# Designing a minibinder against Cas2

The target is the CRISPR-associated endoribonuclease Cas2 from Pyrococcus furiosus.

Target sequence: MYIVVVYDVGVERVNKVKKFLRMHLNWVQNSVFEGEVTLAEFERIKEGLKKIIDENSDSVIIYKLRSMPPRETLGIEKNPIEEII

Starting binder: SRRLRQYRFAKRMLYIMLDLAEGGEAEVIYKILRALRESFREIPELREDYERLKELARRGAKAEEIKEVIRRMMAVVERLEREERRRSS

Folding the sequences together gives this model.
Amino acid sequence: MYIVVVYDVGVERVNKVKKFLRMHLNWVQNSVFEGEVTLAEFERIKEGLKKIIDENSDSVIIYKLRSMPPRETLGIEKNPIEEII
Amino acid sequence: SRRLRQYRFAKRMLYIMLDLAEGGEAEVIYKILRALRESFREIPELREDYERLKELARRGAKAEEIKEVIRRMMAVVERLEREERRRSS
Repeated sequence: MYIVVVYDVGVERVNKVKKFLRMHLNWVQNSVFEGEVTLAEFERIKEGLKKIIDENSDSVIIYKLRSMPPRETLGIEKNPIEEII
Repeated sequence: SRRLRQYRFAKRMLYIMLDLAEGGEAEVIYKILRALRESFREIPELREDYERLKELARRGAKAEEIKEVIRRMMAVVERLEREERRRSS
């Protein structure tokens, strides 16, 4: 499965989150990582993030791209790009 | 180019948020926008719409209102991407 991780965490924890996510995913920009993972890796990522974040003040969203409809870009883009670059 | 990467990233995130809006996930959209504050600050042409989108998402506005802003932002980013490609070629 291909996942996108978006986080908003406190400054005291952000470096730890970045270091952990770099072990599993590719850094895209700022607070976003993405990559292909197995179900087992997905569970390990969730477990590791729970050990770092403060659930009362931090936010982590994991979006699964393979559950998205085909790349219909509402007519704005002729060739929507998953495979950019 | 760094600007091309920023535009492509913004477009990808707007597409994800458009799908979330279709599913009624305004709260998730709000969290994404907060997390990406700095990324969208790098694209001044989107500043006004970014703040509007964040406010609509925060209050759980109707999906169509949210989608309208996202589509407008996507059109802006696509124009910027085309212009930047011309400079790079």

All structures and binding outcomes here are computed predictions, not measurements.

## Helix 1 and the target's Gln29

The first candidate carries Q6N, shortening a helix 1 glutamine that only grazes target Gln29. Provided Q6N is present, the binder's hold is predicted to tighten, and this becomes the reference, the design that subsequent mutations build on. The pose shifts and binder Asn6 hydrogen-bonds to target Gln29, so the shorter amide may be better placed in this setting.

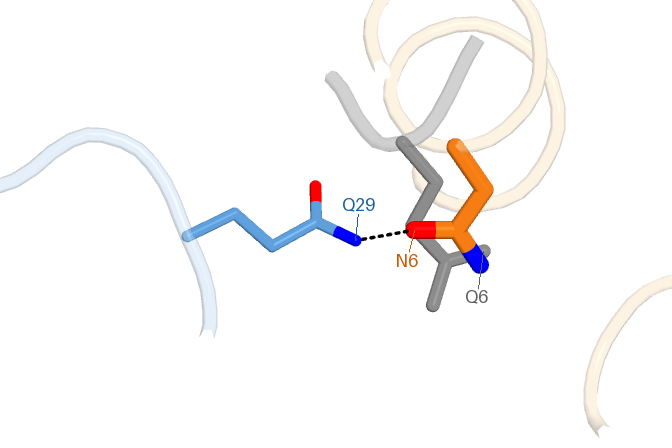
Q6N beside target Gln29, with the old side chain gray, the new one orange and the target blue. Only one of the repeated predictions is pictured each time, with dashes for its possible hydrogen bonds; the text follows the consensus of the predictions, so the two can differ.

Next come R5N, F9T, I32V and L36R together. Binder Phe9 rests against target Val28, Gln29 and Val32, while the other three lightly touch that patch or target Val6 and Ile61. Predicted affinity falls steeply, and no reliable pose emerges. Shrinking nonpolar side chains while adding a charge near target Val32 could be responsible, but the effects cannot be separated.

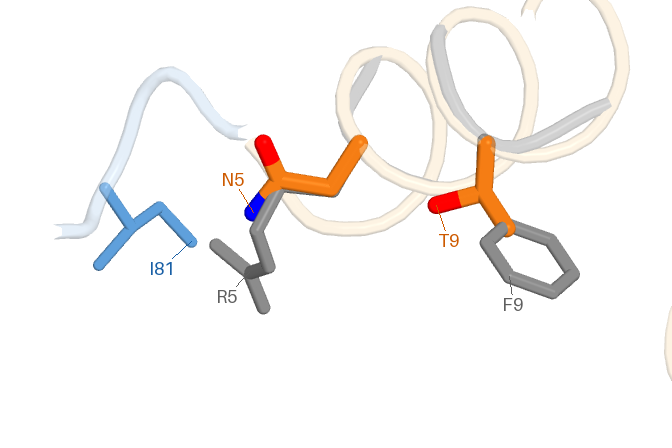
F9T and R5N near target Ile81, with the old binder overlaid on the new pose.

L18A trims a helix 1 leucine that has no stable target contact. With alanine in place, modelled engagement is worse than the reference's. The binder shifts, its Tyr15 trades target Leu74 for Gly75, and its Asp19 loses a hydrogen bond to target Tyr63. The leucine may support the pose indirectly.

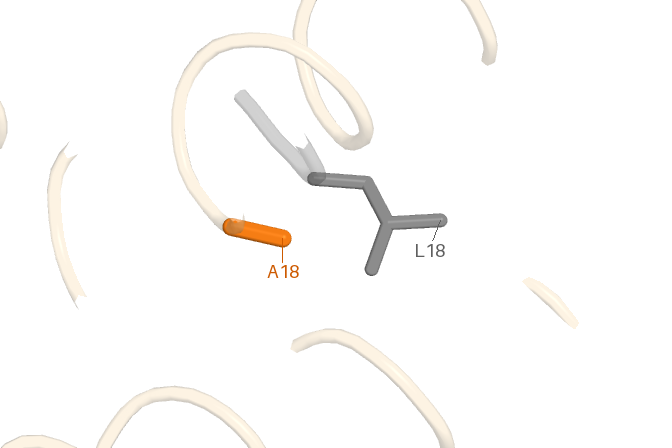
L18A, with no target residue close enough to draw.

## Around the target's Glu34

The next candidate combines N6E, R12F, R34K and S39D. Binder Arg12 forms a salt bridge with target Glu34, binder Asn6 and Ser39 hydrogen-bond to target Gln29 and Asn30, and binder Arg34 skims target Asp8. The predicted hold is about unchanged, so the reference stays. Binder Glu6 lets go of the target, but Phe12 settles among target Val4, Pro69, Thr73 and Leu74, and binder Asp39 keeps the bond to target Asn30. New packing may offset the lost polar contacts.

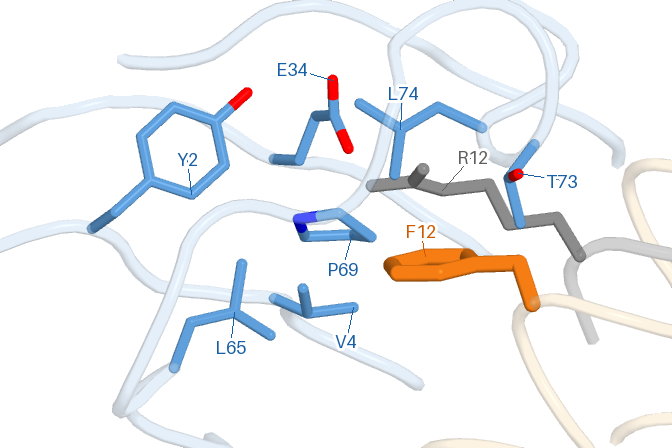
R12F among target Val4, Glu34, Pro69, Thr73 and Leu74.

K11W, R12Q, L20F and E38Q also replace the bridging arginine. Binder Lys11 has no regular partner, while Leu20 and Glu38 brush target Tyr63 and Asn30. Predicted affinity drops sharply, leaving no trustworthy pose. Glutamine may give up the salt bridge without adding packing, though either new aromatic ring could also be at fault.

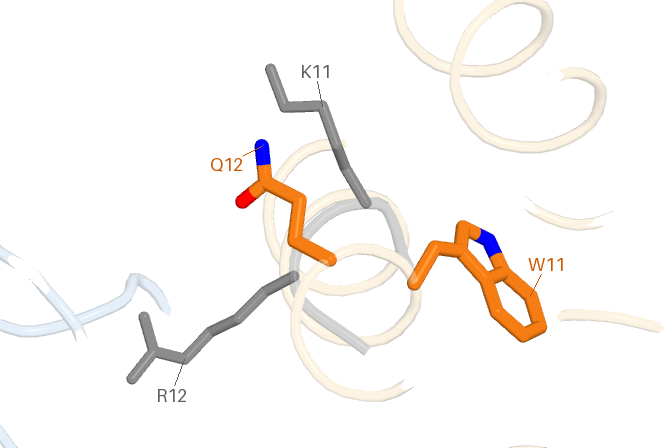
R12Q and K11W, with the old binder overlaid on the new pose and no target residue near enough to draw.

N6E, R12L, S39T and K54R alter the binder's links to target Gln29, Glu34 and Asn30, plus a noncontacting helix 3 lysine. With these in place, modelled engagement is far worse than the reference's, and the pose is uncertain. N6E is tolerated in the earlier combination, so suspicion leans toward R12L or S39T, without isolating either.

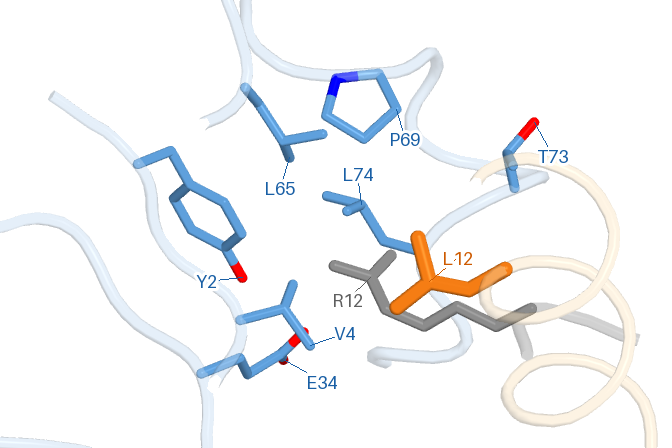
R12L among target Val4, Glu34, Leu65 and Leu74.

## Along the face of helix 1

Y15W enlarges a binder ring that lies against target Leu74. Provided tryptophan is present, the hold is expected to tighten, and Y15W joins Q6N in the reference. In the shifted pose, the indole meets target Leu65 and Pro69. Its broader surface probably covers this nonpolar patch better.

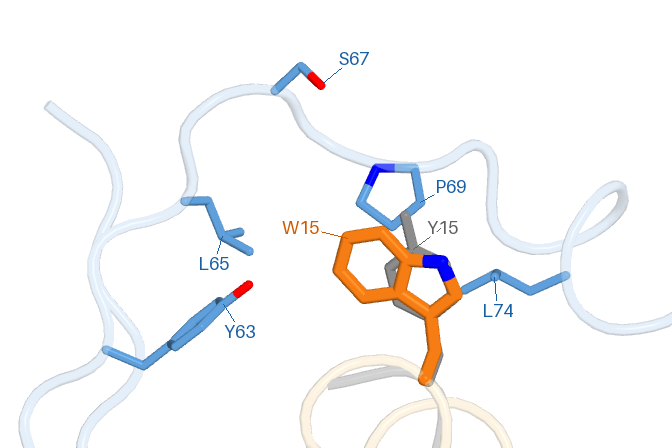
Y15W near target Leu65, Pro69 and Leu74, with the old binder overlaid on the new pose.

Among the residues changed by L4I, R8Q, L20M and A75G, only Leu20 consistently touches the target, at Tyr63. Predicted affinity stays about the same, and none is kept. Binder Met20 retains that contact, Gln8 reaches target Ile85, and binder Arg12 adds target Asn79 and Ile81. Methionine seems an adequate substitute, and the extra contacts bring no evident net benefit.

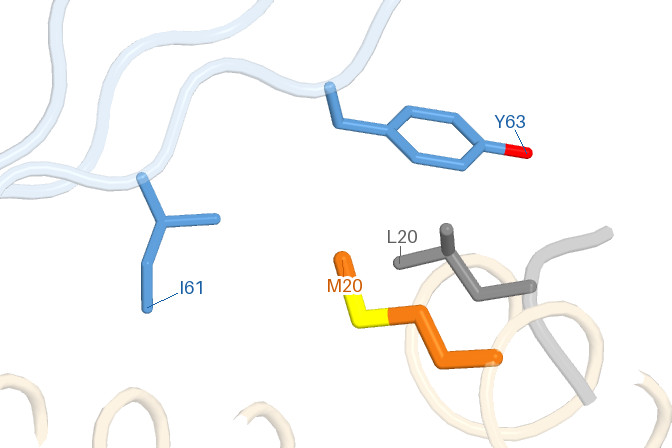
L20M beside target Ile61 and Tyr63.

F9S removes the binder ring covering target Val28, Gln29 and Val32. With serine in place, modelled engagement roughly matches the reference's, and phenylalanine stays. The serine touches only target Gln29, and binder Asn6 and Ser39 lose their hydrogen bonds. Binder Arg8 and Lys11 may compensate through a new salt bridge to target Glu77 and a hydrogen bond to its backbone.

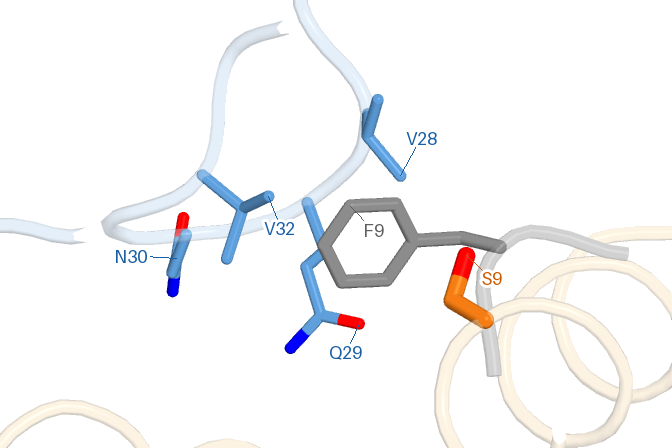
F9S beside target Val28, Gln29, Asn30 and Val32.

## Binder position 12 and helix 4

R12F now comes alone, removing the salt bridge to target Glu34. The predicted hold remains about level, so the mutation is not adopted. The ring lies against target Val4, Thr73 and Leu74, while binder Arg5 pairs with target Glu77. This looks like an even trade for the original charge pair.

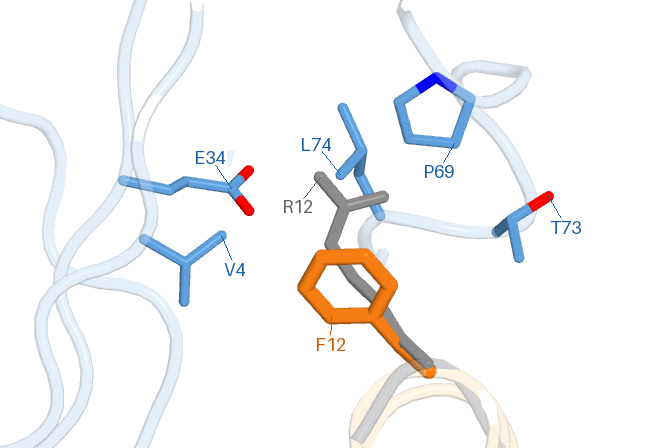
R12F near target Val4, Glu34, Thr73 and Leu74, with the old binder overlaid on the new pose.

R8Q, R12F, E22S and A75G remove the same bridge and change three binder residues without lasting target contacts. Predicted affinity hardly moves, and the reference stands. Binder Phe12 meets target Val4 and Ile84, and binder Lys11 pairs with target Glu83, suggesting another balanced exchange.

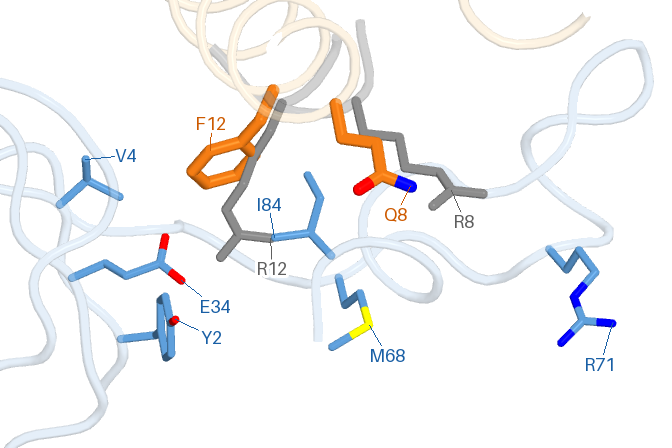
R12F and R8Q with target Val4, Glu34 and Ile84.

R71Y changes a helix 4 arginine with no steady partner on the target. With tyrosine there, modelled engagement is far worse than the reference's. The tyrosine finds no partner either, but the pose shifts, bringing binder Arg8 near the like charge of the target's own Arg71. Binder Ile16 leaves target Val4, and binder Asp19 loses its bond to target Tyr63. These changes could account for the decline, though the contacts do not explain why the binder moves.

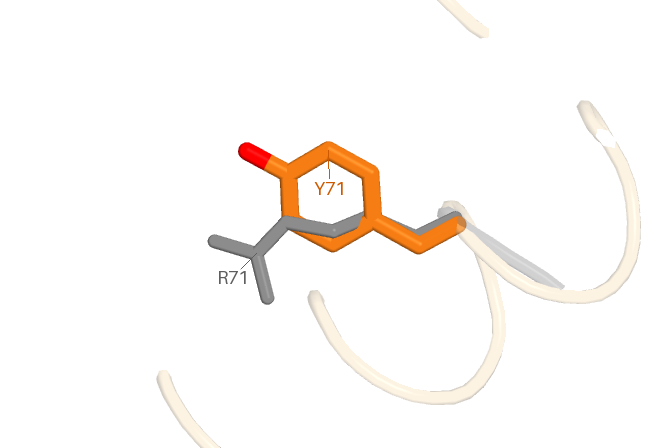
R71Y, with the old binder overlaid on the new pose and no target residue near enough to draw.

R12F, R71N, E78D and S88L replace the partner of target Glu34 and three noncontacting helix 4 residues. The hold is predicted to stay much the same, and nothing is carried forward. Binder Phe12 contacts target Val4 and Leu65, while the other three remain off the interface. Binder position 71 apparently need not be arginine, at least in this company.

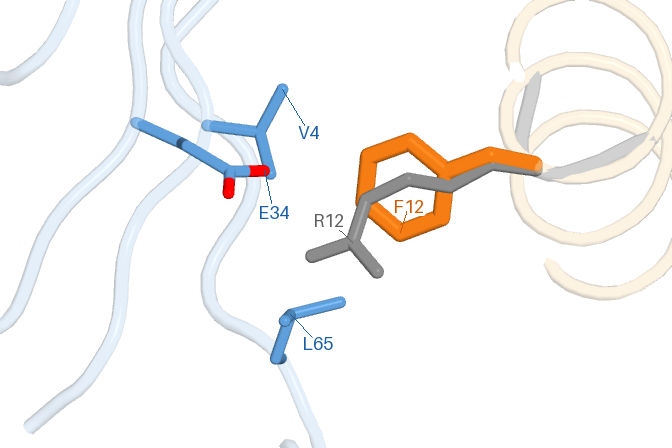
R12F near target Val4, Glu34 and Leu65, with the old binder overlaid on the new pose.

## Where helix 2 meets the target

The next candidate carries R12F, V28A, R71N and E78D. Binder Arg12 pairs with target Glu34, and binder Val28, on helix 2, leans on target Ile61; the helix 4 residues have no stable contacts. Predicted affinity goes up, and all four enter the reference.

Binder Phe12 sits on target Val4, and binder Ala28 only just reaches target Ile61. Binder Met13 and Ile32 gain contacts with target Val32 and Val6, respectively, so the smaller alanine may let the helices settle closer. The previous candidate points toward V28A, but it also differs by S88L, so the credit is uncertain.

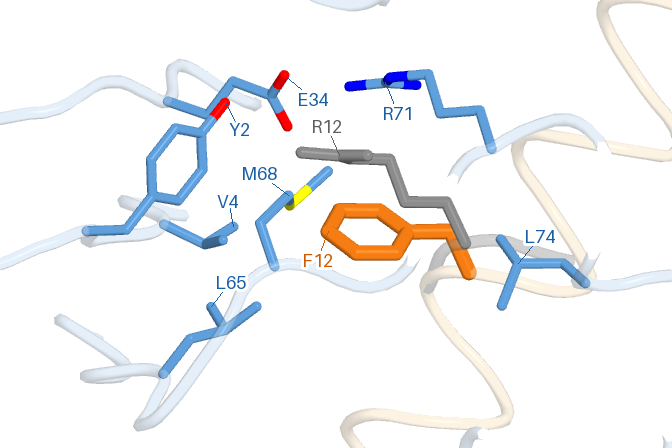
R12F among target Tyr2, Val4, Glu34 and Leu65.

N6Q, S39D, R41Y and I66L change the binder's hydrogen-bonding partners for target Gln29 and Asn30, plus two noncontacting residues. With these in place, modelled engagement is probably worse than the reference's, and they are dropped. Binder Gln6 and Asp39 preserve both bonds, so asparagine is not alone in reaching target Gln29. New salt bridges form elsewhere, but binder Met13 leaves target Val32, a loss that may outweigh them.

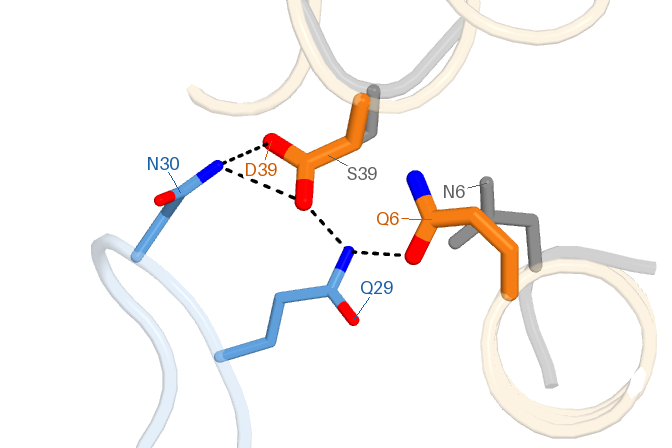
S39D and N6Q beside target Gln29 and Asn30.

## The whole interface

The best design carries Q6N, R12F, Y15W, V28A, R71N and E78D. It is predicted to bind far better than the start, with a confidently modelled interface.

Final binder: SRRLRNYRFAKFMLWIMLDLAEGGEAEAIYKILRALRESFREIPELREDYERLKELARRGAKAEEIKEVINRMMAVVDRLEREERRRSS

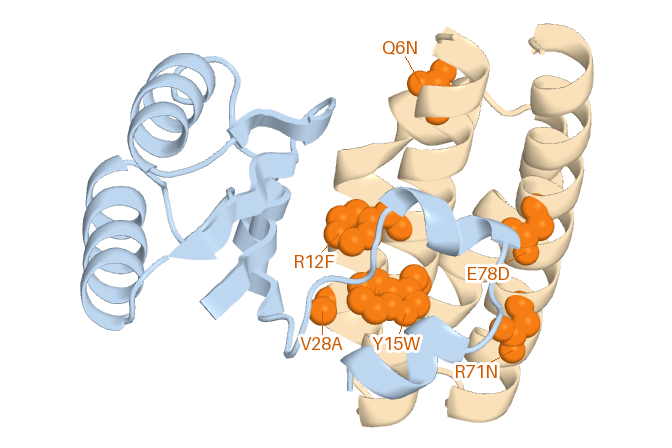
The final complex, with the target pale blue, the binder pale orange and side chains that differ from the start as orange spheres.

The predictions favor a largely nonpolar two-helix face against the target's strands. On helix 1, binder Phe9 and Met13 cover target Val32, while binder Phe12, Ile16 and Leu20 span target Val4 and Tyr63. Tryptophan is preferred to tyrosine at binder position 15, beside target Pro69. Position 12 accepts arginine or phenylalanine, and position 9 tolerates serine. On helix 2, binder Lys31 and Ile32 cover target Ile61, possibly helped by a small residue at binder position 28.

The favored polar contacts join binder Asn6, Asp19 and Ser39 to target Gln29, Tyr63 and Asn30, respectively. The Asp19 bond looks worth protecting, since both unfavorable single mutations, L18A and R71Y, lose it. The predictions argue against those two and, less specifically, against the combinations placing glutamine or leucine at binder position 12 or arginine at 36. They also caution against assuming that extra salt bridges help, or that a residue off the interface is free to change.